# Mutating a minibinder against a PqqD family protein

The target is a PqqD family protein from Bacteroidota.

Target sequence: MKLRADLVLRTIGSDHMIVDPGQEMVDLSTVYTLNDTAAWLWEQLQGIDFTIASIVELLCQQYEVTEQQALADAETLIKDFEKQGLLEK

Starting binder sequence: GKYTISEKDIKILKKVLEEVLEKIKGKEKELSDEEIVDIGKDILNDKFGDEIDDEKKIYYGLAMLVLYYLANQ

All structures and outcomes here are computed predictions, and none has been tested experimentally.

## Round 1: p.Tyr3Glu, p.Ile5Arg, p.Leu67Lys

These mutations were predicted to be strongly deleterious, and the complex could not be modelled reliably. In the starting binder, Tyr3 on the N-terminal strand and Ile5 in the following loop had made backbone hydrogen bonds to target Val31 and Ser29. Leu67, on helix 3, had rested against target Arg10, Ile12, Met17 and Val19. A lysine charge probably suited that largely greasy patch poorly, though no single mutation could be blamed.

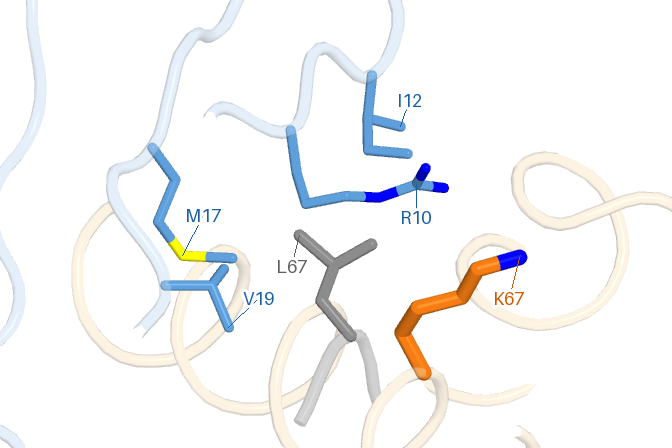
Binder p.Leu67Lys beside target Arg10, Ile12, Met17 and Val19, with the old side chain gray, the new one orange and target residues blue. Dashes in these pictures mark polar contacts in a single prediction; only those that persist from model to model count as bonds in the text.

## Round 2: p.Glu34Ser, p.Gly61Ile, p.Leu67Tyr, p.Tyr68Ile

The variant was a much poorer predicted binder, with no dependable binding mode. Binder Glu34, on helix 2, had leaned on target Ile12, while Gly61 only grazed target Val31. Binder Tyr68 had hydrogen-bonded to the backbone of target Gln23 and Met25, which an isoleucine side chain cannot do. Extra bulk at 61 and 67 may also have crowded the interface.

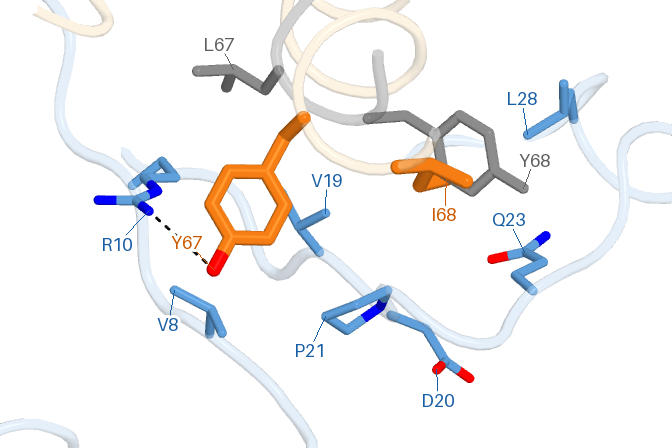
Binder p.Tyr68Ile and p.Leu67Tyr near target Arg10, Val19, Pro21 and Gln23.

## Round 3: p.Tyr3Phe, p.Glu34Asp, p.Ala63Gly, p.Leu67Phe

This set was computed to be highly unfavorable, and its placement on the target was uncertain. Binder Ala63 and Leu67 had both touched target Met17. Glycine removes a methyl group and tends to destabilize helices, while phenylalanine is broader than leucine, so helix 3 may have fitted less well.

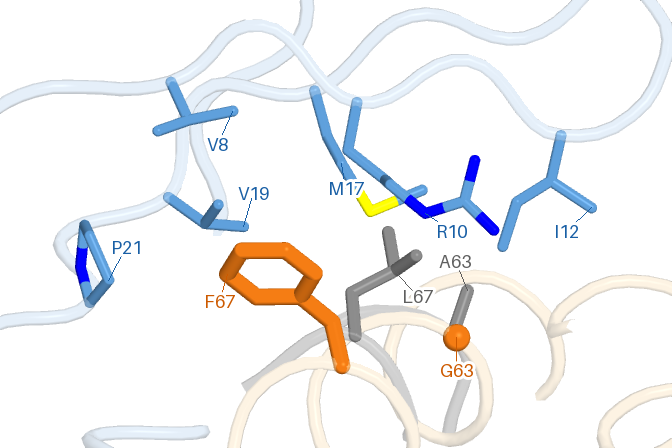
Binder p.Leu67Phe and p.Ala63Gly near target Arg10, Ile12, Met17 and Val19.

## Round 4: p.Asp33Glu, p.Tyr60Gln, p.Leu67Phe

Predicted binding fell sharply. On binder helix 2, Glu33 preserved the salt bridge to target Arg10. On helix 3, Gln60 kept the hydrogen bond to target Asp15 but lost tyrosine's contact with Val31 and Thr33, and Phe67 no longer met target Ile12 or Met17. Preserving these polar links apparently did not make up for thinner packing.

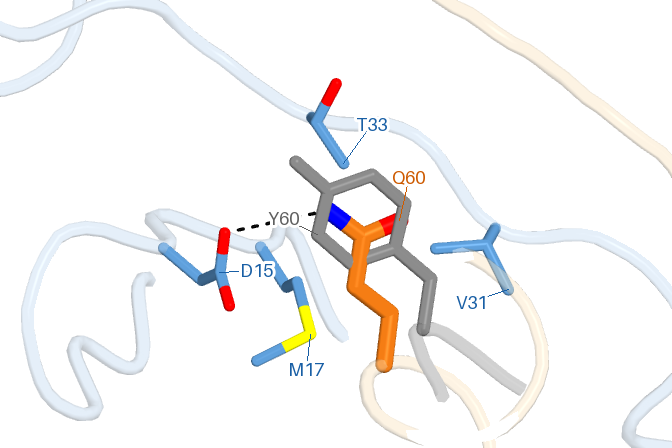
Binder p.Tyr60Gln with target Asp15, Met17, Val31 and Thr33.

## Round 5: p.Tyr3Phe, p.Ile5Gln, p.Glu34Arg, p.Tyr60Lys

The combination was predicted to be severely deleterious and yielded no trustworthy complex. Binder Ile5 and Tyr60 had both covered target Val31, and their polar replacements were presumably less suited to that surface. Binder Arg34 also reversed a charge in the neighborhood of target Arg10.

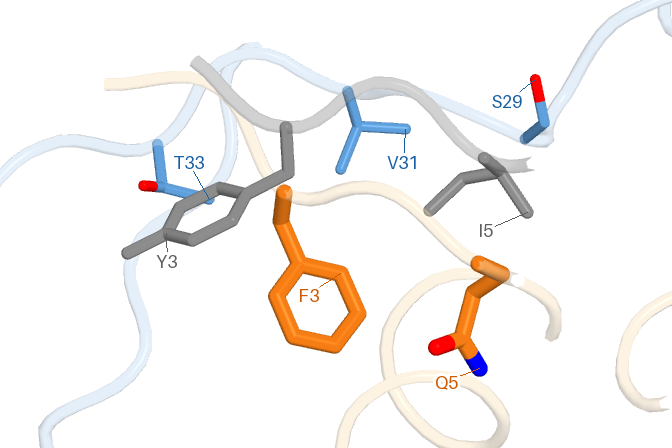
Binder p.Tyr3Phe and p.Ile5Gln alongside target Ser29, Val31 and Thr33.

## Round 6: p.Lys2Ile, p.Ala63Ile, p.Met64Gln, p.Tyr68Lys

Together these were predicted to be roughly neutral, so the starting design remained the running best. Binder Ile2 exchanged target Thr30 for Gln84, and Ile63 added contact with target Ile12. On helix 3, Gln64 gave up methionine's contact with target Val19 but hydrogen-bonded to the backbone of Leu28 and Thr30. Binder Lys68 replaced tyrosine's hydrogen bonds with one to the target Asp20 backbone. Gains and losses may have cancelled, with exposed target backbone accommodating the polar side chains.

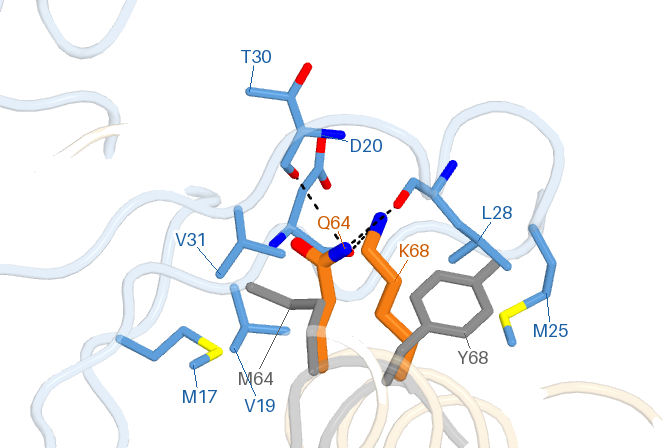
Binder p.Tyr68Lys and p.Met64Gln near target Asp20, Leu28, Thr30 and Val31.

## Round 7: p.Tyr3Ile, p.Asp53Glu, p.Ala71Leu

This variant was a much better predicted binder and became the running best, carrying all three mutations forward. Near the end of binder helix 3, Ala71 had touched target Pro21, whereas the longer Leu71 reached Val8 and Val19. Binder Ile3 lost contact with target Thr33 but retained the backbone bond to Val31, and its branched side chain suits a strand. Loop position 53 had no lasting target contact before or after. Covering the target valines was a plausible source of the gain, although no variant isolated it.

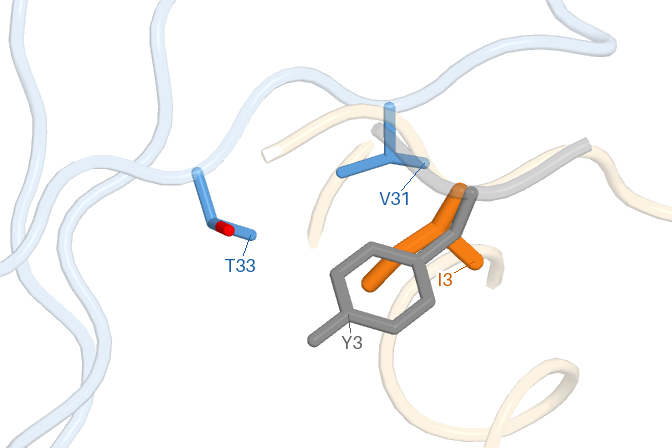
Binder p.Tyr3Ile next to target Val31 and Thr33.

## Round 8: p.Gly1Val, p.Ile3Arg, p.Lys14Gly, p.Leu67Val

Against the new running best, these were computed to be very unfavorable. The binder strand stayed paired, with Val1 losing a hydrogen bond to target Thr33 and Arg3 gaining one. The shorter Val67 no longer reached target Ile12. Binder Lys14 had only brushed the target, but glycine there may have weakened helix 1.

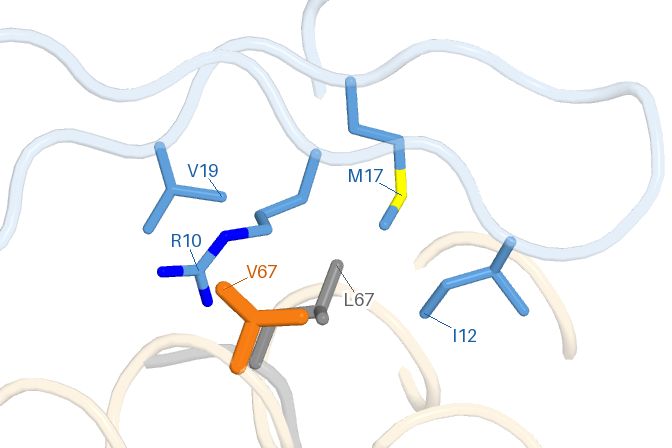
Binder p.Leu67Val facing target Arg10, Ile12, Met17 and Val19.

## Round 9: p.Ile3Tyr, p.Met64Lys, p.Leu67Phe, p.Leu71Ala

A far poorer predicted binder resulted. Restoring binder Tyr3 recovered contact with target Thr33, but Ala71 had no lasting target contact. Binder Lys64 left target Val19 and Val31 and bonded to the backbone of Asp27 and Thr30, while Phe67 swapped target Val19 for Met17. With positions 64, 67 and 71 all off Val19, lost hydrophobic burial was a reasonable explanation.

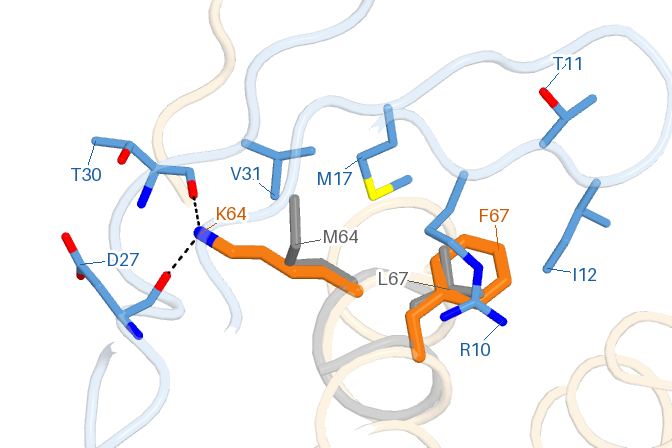
Binder p.Met64Lys and p.Leu67Phe near target Arg10, Ile12, Met17, Asp27 and Thr30.

## Round 10: p.Gly1Ser, p.Lys2Arg, p.Ala63Ile

The prediction was strongly deleterious. Binder Ser1 still bonded to target Thr33, Arg2 lay against target Thr30 and Tyr32 as lysine had, and Ile63 added target Ile12. Elsewhere, binder Tyr60 lost target Val31 and binder Leu65 lost target Leu28. These modest shifts did not clearly explain so large a drop, especially as Ile63 had appeared in the neutral round 6.

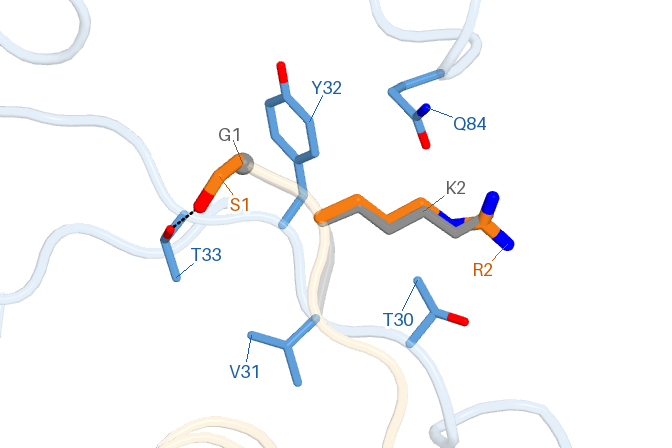
Binder p.Lys2Arg and p.Gly1Ser beside target Thr30, Tyr32 and Thr33.

## Round 11: p.Ile3Ala, p.Thr4Leu, p.Ile5Phe, p.Leu17Tyr

These mutations were computed to be markedly unfavorable, leaving no credible docked structure. Binder Thr4 and Leu17, the latter on helix 1, had been marginal to the interface, while Ile3 and Ile5 paired with target Val31 and Ser29. Removing three consecutive beta-branched residues may have made that segment less inclined to stay extended.

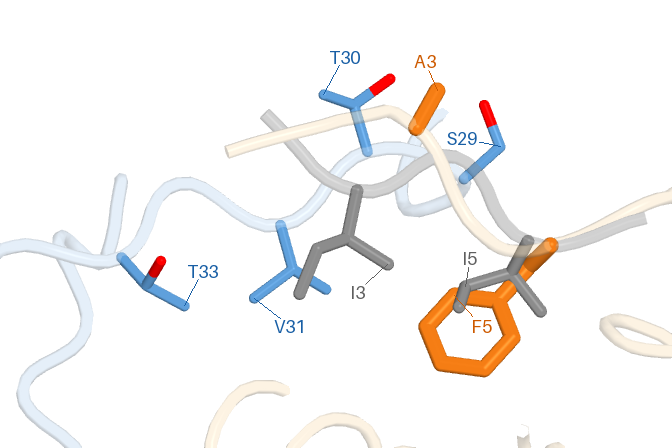
Binder p.Ile3Ala and p.Ile5Phe near target Ser29 and Val31, with the variant overlaid on the earlier design's pose.

## Round 12: p.Ile5Thr, p.Ile10Asn, p.Met64Tyr, p.Tyr68Met

The design became a substantially poorer predicted binder. Binder Thr5 and, on helix 1, Asn10 lost the isoleucines' packing against target Ser29, although Asn10 bonded to the target Leu28 backbone. Binder Tyr64 reached across to hydrogen-bond with target Asp20 and Gln23, while Met68 gave up target Pro21, Met25, Leu28 and the Gln23 backbone bond. The relocated aromatic ring apparently could not offset the losses.

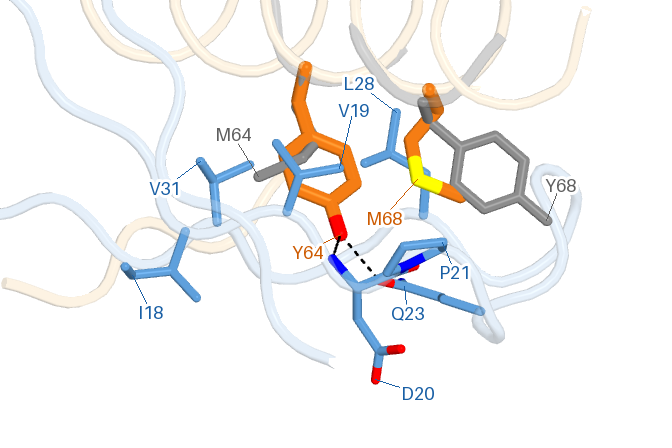
Binder p.Tyr68Met and p.Met64Tyr among target Val19, Asp20, Gln23, Leu28 and Val31.

## Round 13: p.Gly1Leu, p.Lys2Trp, p.Leu17Val

This trio was predicted to be highly deleterious. Binder Trp2 added target Gln84 to its neighbors Thr30 and Tyr32. Binder Leu1 stayed paired with target Thr33 but lost glycine's additional hydrogen bond, and Val17 lost a faint contact with target Met25. The contacts explained little, though valine's low helix propensity may have mattered.

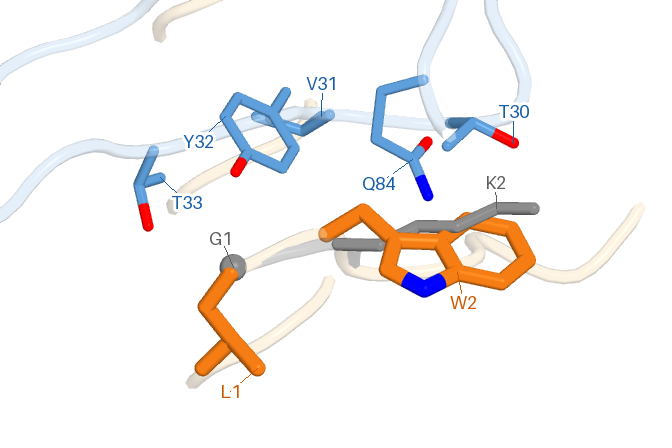
Binder p.Lys2Trp and p.Gly1Leu beside target Thr30, Tyr32, Thr33 and Gln84.

## Round 14: p.Ile3Val, p.Asp33Ser, p.Tyr60Phe, p.Asn72Tyr

The computed effect was large and unfavorable. Lacking a hydroxyl, binder Phe60 lost the hydrogen bond to target Asp15, and it also left Val31. Binder Val3 stayed paired, and position 33 was marginal before and after. At the end of helix 3, Tyr72 added a bond to the target Gln23 backbone but lost asparagine's packing on Pro21, while Leu71 slipped off target Val8. Both ends of the helix may have been loosened.

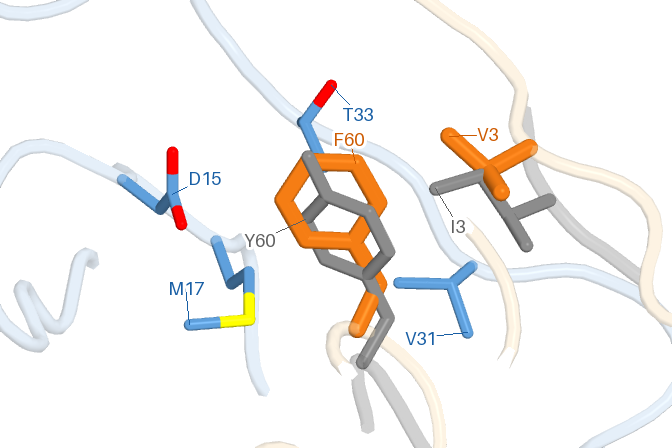
Binder p.Tyr60Phe and p.Ile3Val near target Asp15, Met17, Val31 and Thr33.

## Round 15: p.Ile5Arg, p.Met64Gln, p.Leu65Val, p.Leu71Phe

This was a far poorer predicted binder, and its position on the target was unresolved. Binder Leu65 had touched target Leu28, and Leu71 had covered target Val8 and Val19, so a shorter valine and a bulkier ring could each have spoiled the fit. Binder Arg5 was another suspect, whereas Gln64 had been tolerated in round 6.

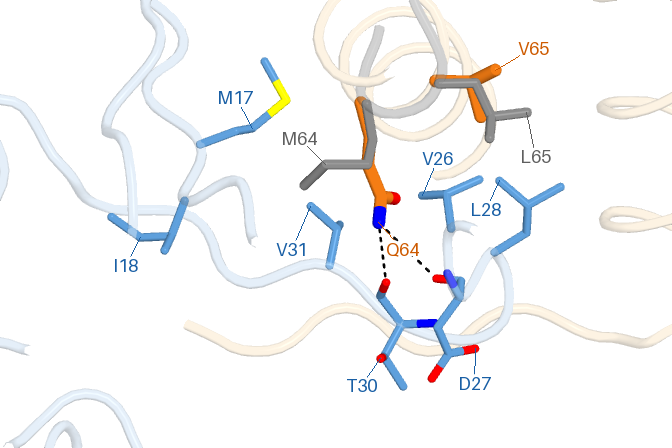
Binder p.Met64Gln and p.Leu65Val near target Leu28, Thr30 and Val31.

## Round 16: p.Ile3Val, p.Met64Asn, p.Leu67Pro, p.Asn72Gln

The set was predicted to be severely deleterious, with no reliable complex. Binder Leu67 had sat within helix 3 against target Arg10, Ile12 and Val19. Proline lacks the amide hydrogen a helix needs and probably distorted it, obscuring any effect of the other mutations.

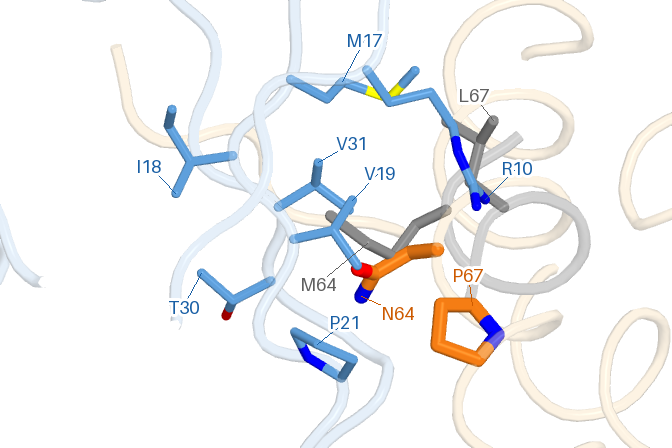
Binder p.Met64Asn and p.Leu67Pro near target Arg10, Met17, Val19 and Val31.

## Round 17: p.Ile3Glu, p.Tyr60His, p.Ala63Met, p.Asn72Asp

These were computed to be strongly unfavorable. Binder Glu3 kept its strand pairing, His60 bonded to target Asp15 but lost packing on Asp15 and Val31, and Met63 spread onto target Ile12 and Asp15. Binder Asp72 lost the bond to the target Pro21 backbone, probably because aspartate cannot donate a hydrogen bond as asparagine does. Binder Leu71 again left target Val8.

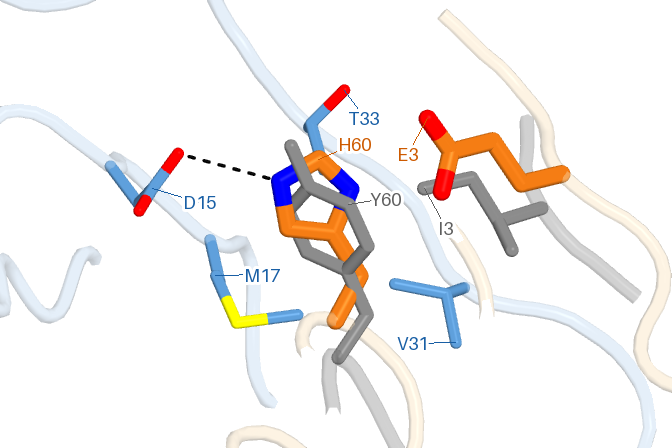
Binder p.Tyr60His and p.Ile3Glu with target Asp15, Met17, Val31 and Thr33.

## Round 18: p.Ile5Tyr, p.Ala63Phe, p.Met64Lys, p.Leu65Trp

The outcome was a much poorer predicted binder that could not be placed with confidence. Binder Ile5, Ala63 and Leu65 had met target Ser29, Met17 and Leu28, respectively. Large rings may have overfilled those sites, while Lys64 brought a charge to where methionine had met target Val19 and Val31.

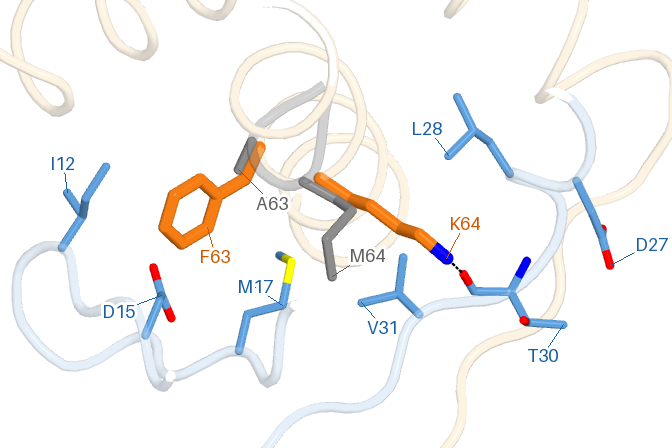
Binder p.Met64Lys and p.Ala63Phe near target Ile12, Met17, Thr30 and Val31.

## Round 19: p.Ile10Gln, p.Leu13Ile, p.Leu21Ile, p.Met64Asn

The combination was predicted to be beneficial and became the running best. On binder helix 1, Gln10 kept target Ser29 and added Leu28, while positions 13 and 21 stayed off the interface. Binder Asn64 retained target Val31 but lost Val19, which Leu67 and Leu71 still covered. The contacts did not clearly account for the gain, and changes within the binder's fold may have contributed.

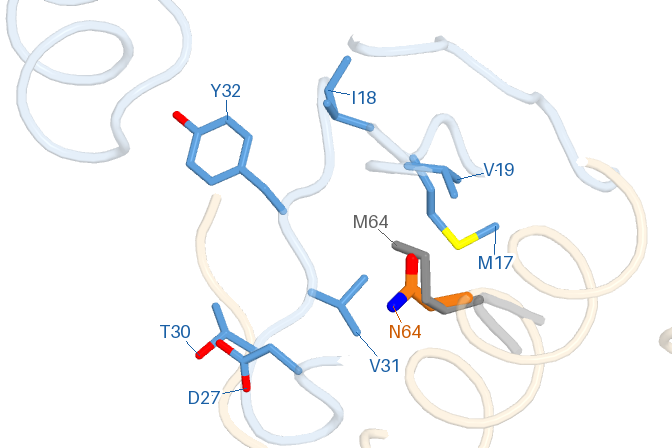
Binder p.Met64Asn near target Met17, Val19, Thr30 and Val31.

## The resulting design

The best design overall combined the mutations of rounds 7 and 19. It was a far better predicted binder than the start, with a confidently modelled interface.

Final binder sequence: GKITISEKDQKIIKKVLEEVIEKIKGKEKELSDEEIVDIGKDILNDKFGDEIEDEKKIYYGLANLVLYYLLNQ

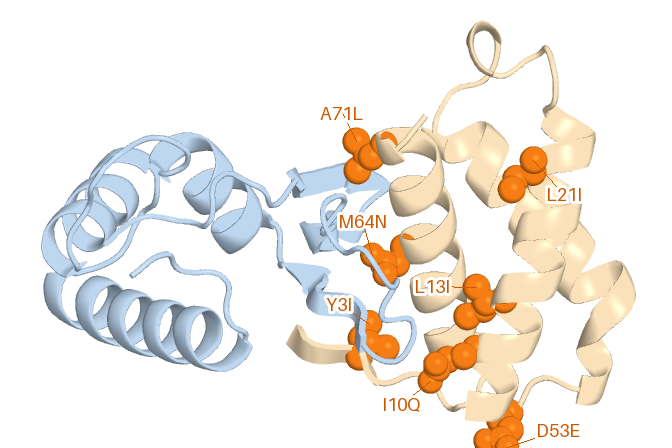
The final complex, with the target pale blue, the binder pale orange and side chains that differ from the start as orange spheres.

## What the predictions favor for this target

Mutations always came in groups, so these preferences are inferences.

The predictions favor an N-terminal binder segment whose backbone pairs with target Thr33, Val31 and Ser29 through Gly1, Ile3 and Ile5. Position 3 kept its pairing with varied side chains, but every variant that replaced Gly1 or Ile5 fared much worse.

Binder helix 3 carries most of the side-chain interface. Leucines are favored at 67 and 71, covering target Val8, Ile12 and Val19, along with Leu65 against target Leu28 and a small Ala63 against target Met17. Every variant that replaced Leu67 was a much poorer predicted binder.

Around that patch, the predictions favor side chains that both pack and donate hydrogen bonds: binder Tyr60 to target Asp15, Tyr68 to the target Gln23 backbone, and Asn72 to the target Pro21 backbone. Position 68 also took lysine in a neutral variant. Uncharged amides fit at binder positions 10 and 64, and Asp33 can pair with target Arg10.

The predictions argue against charge or aromatic bulk at binder position 67, glycine or proline in the contacting helices, and giving up hydrophobic packing merely to add contacts elsewhere.